Side-chain recognition between a minibinder and a DUF3617 family protein

A surface that mixes hydrocarbon with carboxylates poses two problems for a binding partner. Nonpolar groups are best shielded from water, whereas charged groups give up their water only at a cost. The site considered here, on a DUF3617 family protein from Hyphomicrobium, was of this kind, and its partner was a helical minibinder of 71 residues.

Target sequence: MHTAPQKFSRALTALAALTLAAGSAHAAAPSYVGTWASDLAQCKVPQERPEAPLVLQEKRFDQYETHCTFSSAEGAGDEWKVKANCQVEGDAQAYDFTLTVSGDTLTLTDDAGSQDLLRCR

Starting binder sequence: DLDELFEELEHEPGLPWQYELRVEARMRRLIRERRSPPEVTARFDALLARYKRTGDLDGLRRLYEEVRGAA

Computed backbone of the complex, before any changes:
């Protein structure tokens, strides 16, 4: 008598546990994560070359000798305001910018202006 | 190599963010290596801000020539 509801609850708990394991997909990367280039012909250029694409990860980006770690990335959906600490050819500098994603276009905006990049496949 | 980088900034309008960061890095390194007086850093900061606001590269180029020639 008293064990039947508990068995049903265990089965639901097991399904909930599987949902929690699949819940890692709900922590999916922001829409800006990916490889981006001003010209799609540059998408396969190795990072050792200055024409290499921009590689964006959740908390960093890398392009050639520019390596930036995000100290903050505030936003949601398709727009993020980023504060980063960068090593540019080995020298430290701060870099603040906004990332805006619309489909396969990333717009990088800083205090000098905006630049559109295309998603690499 | 700042000479070549300034030329690239004038000829490659599609990639300004990379070249902007490189110019800043190389200019600060040069100013440090020349042991320039602190007011040179203040001038650089102001000229960099002007370039970012207006696209006017001339002030940065002139400061580069002064710092380069100070050795």
């Amino acid at each position: 008598m008293h064990t039947a509801p508990q068995k049903f609850s265990r089965a639901l708990t097991a399904l909930a546990a599987l949902t929690l394991a699949a819940g890692s997909a709900h922590a999916a990367a922001p829409s800006y994560v990916g490889t981006w280039a001003s010209d799609l012909a540059q998408c396969k250029v190795p990072q050792e070359r200055p024409e290499a694409p921009l590689v964006l990860q959740e908390k960093r980006f890398d392009q050639y000798e520019t390596h930036c770690t995000f100290s903050s990335a505030e936003g949601a959906g398709d727009e993020w305001k980023v504060k980063a600490n960068c090593q540019v050819e080995g020298d430290a500098q701060a870099y603040d910018f906004t990332l805006t994603v619309s489909g396969d276009t990333l717009t990088l905006t800083d205090d000098a202006g905006s630049q559109d990049l295309l998603r690499c496949r | 190599d700042l000479d070549e980088l300034f030329e690239e900034l004038e000829h490659e309008p599609g990639l300004p963010w990379q070249y902007e960061l490189r110019v800043e890095a190389r200019m600060r390194r040069l100013i440090r290596e020349r042991r320039s007086p602190p007011e040179v850093t203040a001038r650089f900061d102001a000229l960099l801000a002007r370039y970012k606001r207006t696209g006017d590269l001339d002030g940065l180029r002139r400061l580069y020539e002064e710092v380069r020639g100070a050795a």

The target's strands displayed L54, F61, V88, Y95 and L108 among several glutamines, while its acids E51, E89, D91, D110 and D111 lay mostly in loops. The binder faced them chiefly with its second helix. Each candidate was made from the best design so far, called the template, and compared with it. All structures and shifts in binding were computed, and none was checked by experiment.

The first candidate carried A25K, in helix 2, where the alanine had rested against the target's V88. Much weaker binding was computed. The variant could not be placed on the target with confidence, so the lysine's contacts were unknown. A space suited to a methyl group probably could not accept a long, charged side chain.

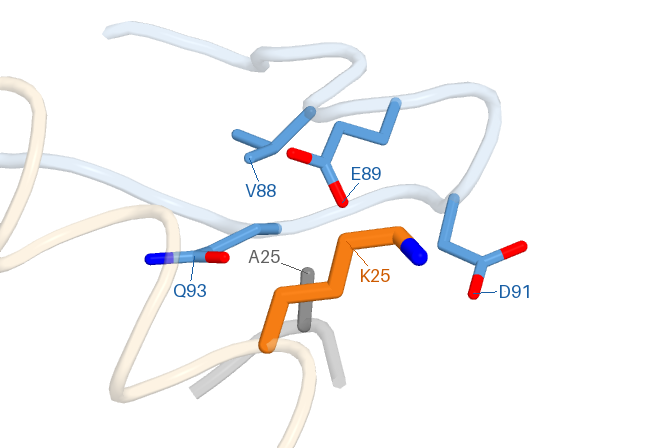
The A25K change near target residues V88, E89, D91 and Q93, with the old side chain gray, the new one orange and the target's residues blue. In every panel, a dashed line is a polar contact in that particular model; only those that persist from model to model count as bonds in the text.

L21T altered a helix 2 leucine that lay against the target's V88, Q93 and Y95 and made a backbone hydrogen bond to Q93. Predicted binding was far worse than that of the template. No reliable arrangement of the complex emerged. Threonine is shorter and more polar than leucine, and presumably covered this nonpolar patch poorly.

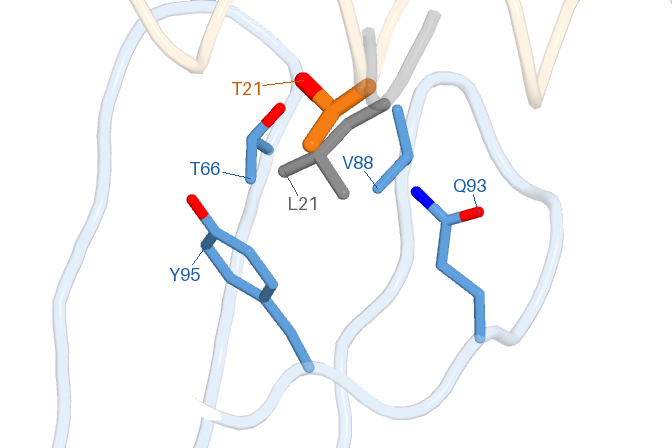
L21T with target residues T66, V88, Q93 and Y95.

W17L replaced the helix 2 tryptophan that touched the target's L54, F61, Q63, Y95 and L108 and hydrogen-bonded to Q115. In the prediction, the change seemed to disfavor complex formation strongly. The binder's position became uncertain. Leucine is hydrophobic too, but it lacks the broad face and NH donor of an indole, and either may have been missed.

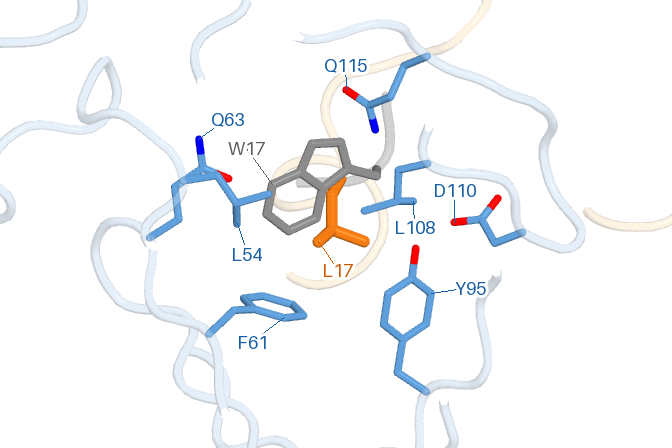
W17L among target residues L54, F61, Q63, Y95, L108 and Q115.

L21Y put an aromatic ring in place of the leucine that met the target's V88, Q93 and Y95. It appeared to leave the modelled affinity lower. The tyrosine kept only the contact with Y95, and the binder's W17 lost its packing against target L108 while gaining some against Q115. The ring was probably too bulky to sit as leucine had.

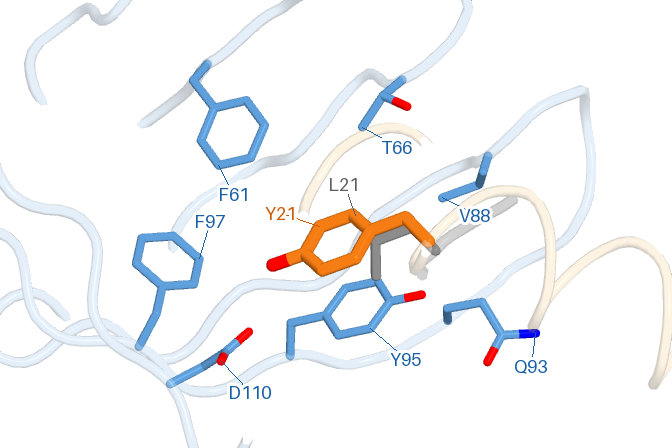
L21Y with target residues including F61, V88, Q93 and Y95.

E24F exchanged a helix 2 glutamate that leaned on the target's Q93. In predicted binding, variant and template were roughly tied, and the template was retained. Phenylalanine also leaned on Q93, which suggested that this contact needed no charge. Nearby, the target's D91 traded its salt bridges with binder R29 and R32 for one with R28.

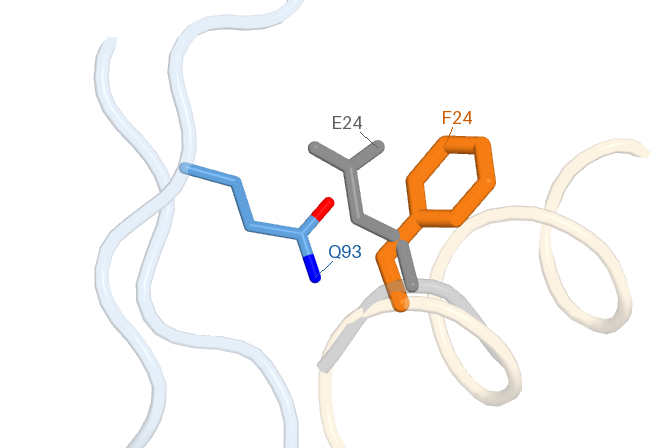
E24F beside the target's Q93.

E8R reversed a charge in helix 1, at a position without lasting contact with the target. The expected effect on affinity was beneficial, and this candidate became the template. The arginine had no steady partner in this model either, so direct contacts did not explain the gain. A more positive binder may simply have suited the acidic site.

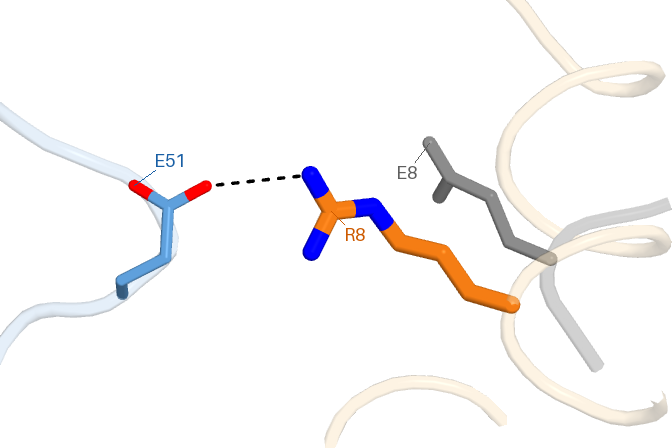
E8R and the target's E51.

G14A/W17H combined a change at a loop glycine, which had no stable contact in this template, with one at the tryptophan lying on the target's L54, F61, Q63, Y95 and L108. The computation gave much weaker binding. The binder shifted, and the histidine turned to target D110, S114 and Q115, hydrogen-bonding to D110. Leaving the hydrophobic patch was the likely cost, in keeping with W17L, although the part played by G14A could not be separated.

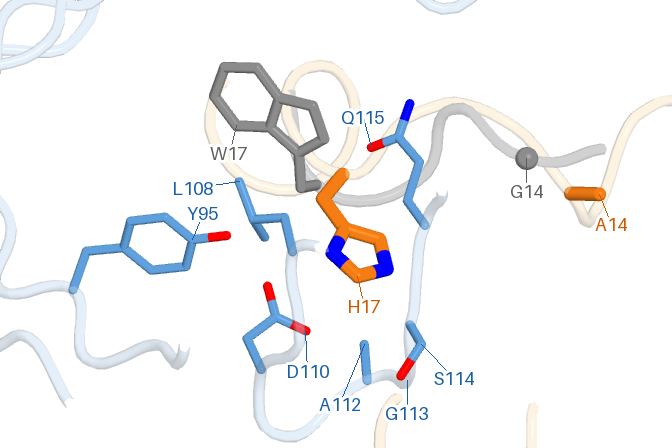
G14A/W17H with target residues including Y95, L108, D110, S114 and Q115.

E24D shortened by one methylene the glutamate resting on the target's Q93. Modelled binding was worse than that of the template. Aspartate preserved the charge but only grazed Q93. Since phenylalanine had been tolerated, reach appeared to matter more here than charge.

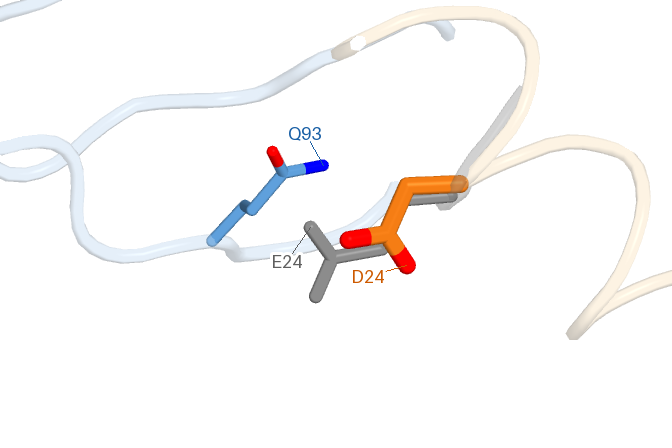
E24D beside the target's Q93.

E24S placed a small, neutral hydroxyl side chain at the same contact with target Q93. Relative to the template, it was predicted to disfavor complex formation. Serine scarcely reached Q93, and the salt bridge from K52, in the binder's third helix, to target D111 also disappeared. The variants at position 24 together implied a need for enough length to lie against the glutamine.

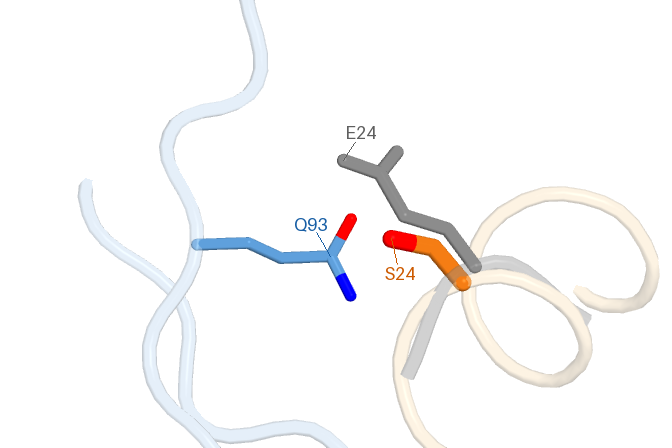
E24S beside the target's Q93.

R8D/L21S made position 8, which lacked a steady partner, acidic again and replaced the leucine touching the target's V88 and Y95. The pair left the computed affinity far lower. The binder moved on the target, and serine kept V88 and the backbone hydrogen bond to Q93 but lost Y95, while D8 found no partner. Both the negative charge and the smaller nonpolar surface could have contributed.

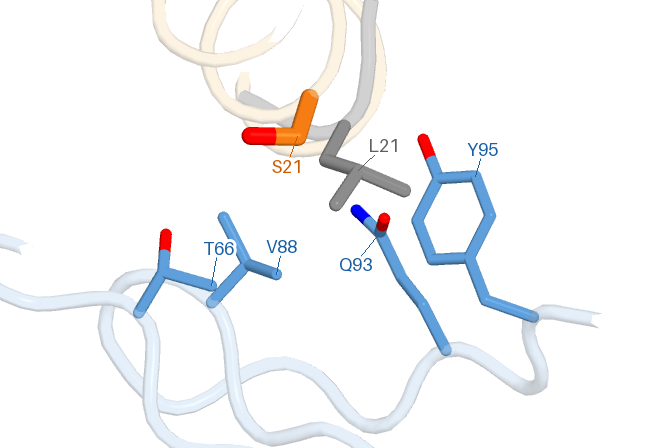
The L21S change with target residues T66, V88, Q93 and Y95.

R26K substituted one cation for another in helix 2, where arginine formed a salt bridge with the target's E89. The predicted advantage in binding went to the template. Lysine still bridged to E89, so the contacts offered no clear explanation. The flat guanidinium group, which can donate paired hydrogen bonds to a carboxylate, may have made the better bridge.

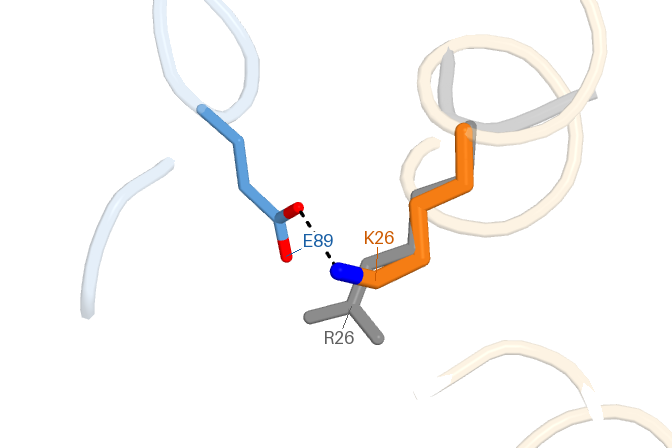
R26K beside the target's E89.

R32A changed an arginine farther along helix 2 that paired with the target's D91. The expected effect on affinity was severely detrimental. Alanine made no lasting contact, and the bridge between binder K52 and target D111 was lost as well. These ion pairs probably helped to hold the helices against the target's loops.

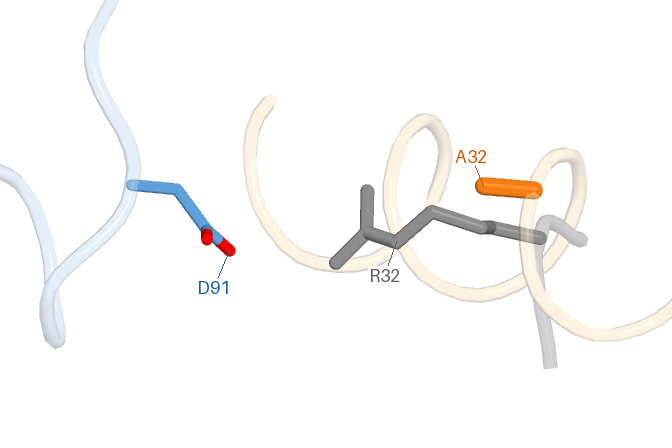
R32A beside the target's D91.

L21T was then applied to the template containing R8, in which the leucine touched the target's V88 and Y95 and made its backbone hydrogen bond to Q93. Binding was again computed to be much weaker. This time the contacts could be read: threonine retained only Y95, and the binder's W17 came away from target L54 and Q63. The leucine thus seemed to help seat the tryptophan one helical turn away.

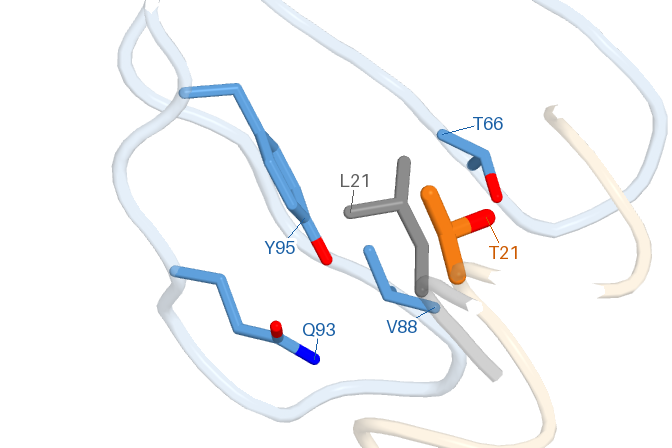
L21T in the R8 template, with target residues T66, V88, Q93 and Y95.

G14N/R29N changed the unengaged loop glycine together with a helix 2 arginine that hydrogen-bonded to the backbone of target E89 and paired with D91. Predicted binding fell below that of the template. N14 only brushed the target's S38 and Q115, N29 held no steady contact, and the salt bridges of binder R32 and K52 lapsed. New hydrogen bonds from binder R22 to target P50 and Q63 apparently did not compensate. Losing the ion pairs was a plausible cause, but neither change was tested alone.

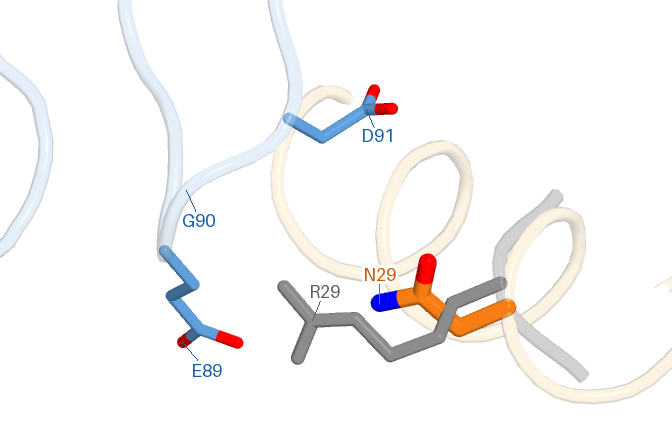
The R29N change with target residues E89, G90 and D91.

L2M/L15Y altered a helix 1 leucine with no regular target contact and a loop leucine that just reached the target's Q115. The pair appeared to leave the modelled affinity higher, and both changes entered the template. Tyrosine hydrogen-bonded to target D110 and lay along D110, A112, G113 and S114, while methionine remained unengaged. The added surface at position 15 was the likelier explanation, though a contribution from M2 was not excluded.

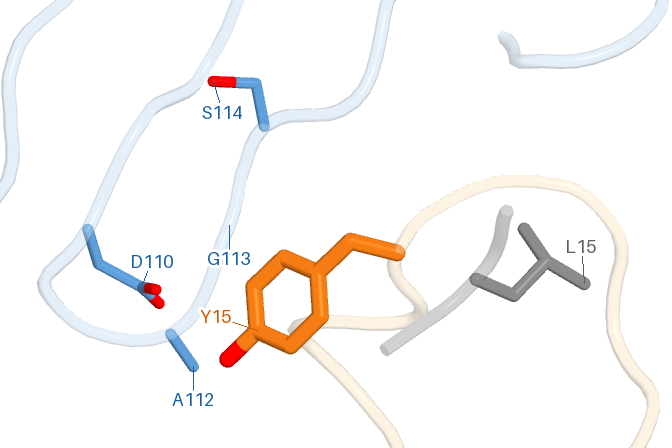
L15Y with target residues D110, A112, G113 and S114, the old binder superimposed on the new pose.

Y15H exchanged that tyrosine, with its contacts to the target's D110 and A112 through S114, for a smaller aromatic residue. The advantage in predicted binding lay with the variant, which became the template. Histidine preserved those contacts, including the hydrogen bond to D110, and added a hydrogen bond between its own backbone and that of S114. The compact ring may have let the two main chains approach more closely.

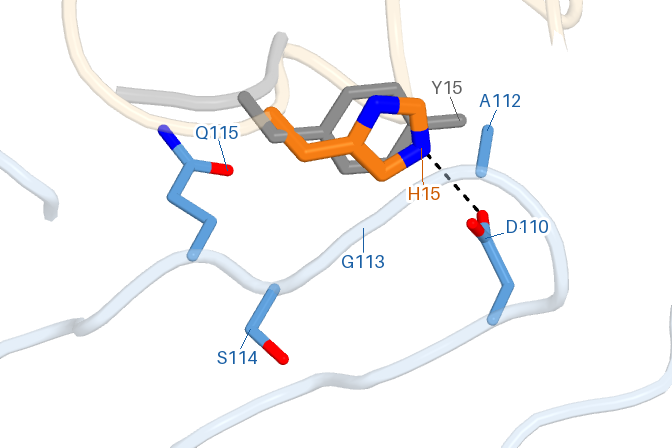
Y15H with target residues D110, A112, G113, S114 and Q115.

E20L replaced a helix 2 glutamate that sat close to the target's D110 and D111. The computed effect on affinity was beneficial, and the change was carried forward. Leucine made only glancing contact with target A112, so the gain probably came more from relieving repulsion between carboxylates than from new packing.

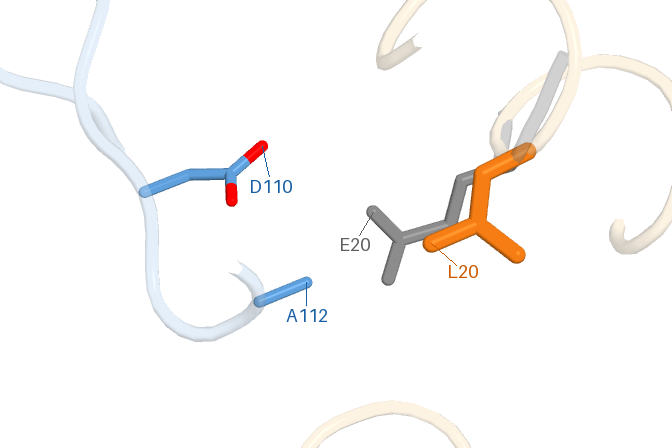
E20L with target residues D110 and A112.

R22N changed a helix 2 arginine that lay against the target's Y64 and E89 and formed a salt bridge with the latter. Much weaker binding was computed, and the template stood. Asparagine kept Y64 and hydrogen-bonded to target T66, but gave up E89. The binder's Y19 gained contact with target P50 and E51, while its H15 lost hold of D110 and no longer packed against S114. Removing the ion pair may have unsettled the interface as far as the binder's loop.

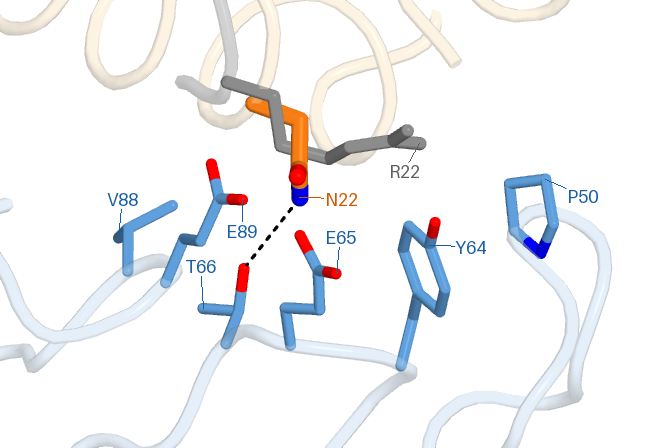
R22N with target residues including P50, Y64, T66 and E89.

The best design overall carried L2M/E8R/L15H/E20L and was predicted to bind far better than the starting binder. Its interface was modelled with confidence, and in that model the binder's R8 formed a salt bridge with target E51, a contact that had not been steady when the arginine was introduced.

Final binder sequence: DMDELFERLEHEPGHPWQYLLRVEARMRRLIRERRSPPEVTARFDALLARYKRTGDLDGLRRLYEEVRGAA

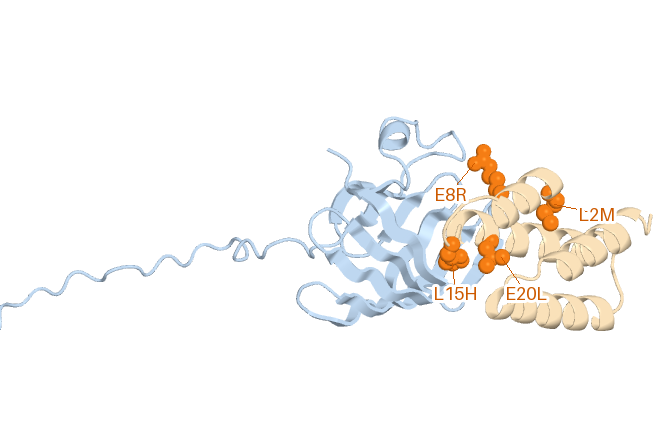
The whole final complex, with the target pale blue, the binder pale orange and the side chains that differ from the start as orange spheres.

For this target, the predictions favored a nonpolar core on the binder's second helix: tryptophan at 17 over the target's L54, F61, Y95 and L108, leucine at 21 against V88 and Y95, and a small alanine at 25 against V88. Around it they favored arginines at 22, 26 and 32, and probably 29, to meet the target's E89 and D91, with another at 8 toward E51. Binder position 15 did best with a histidine lying along target D110 to S114, and position 24 called for a side chain long enough to rest on Q93, whether charged or not.

The predictions argued against an acid at binder position 8 or 20, a smaller residue at 17, a small polar residue or a tyrosine at 21, a short side chain at 24 and a lysine at 25. They also discouraged replacing the arginines that faced the target's acidic loop, where even lysine at 26, with its salt bridge intact, was expected to bind less well.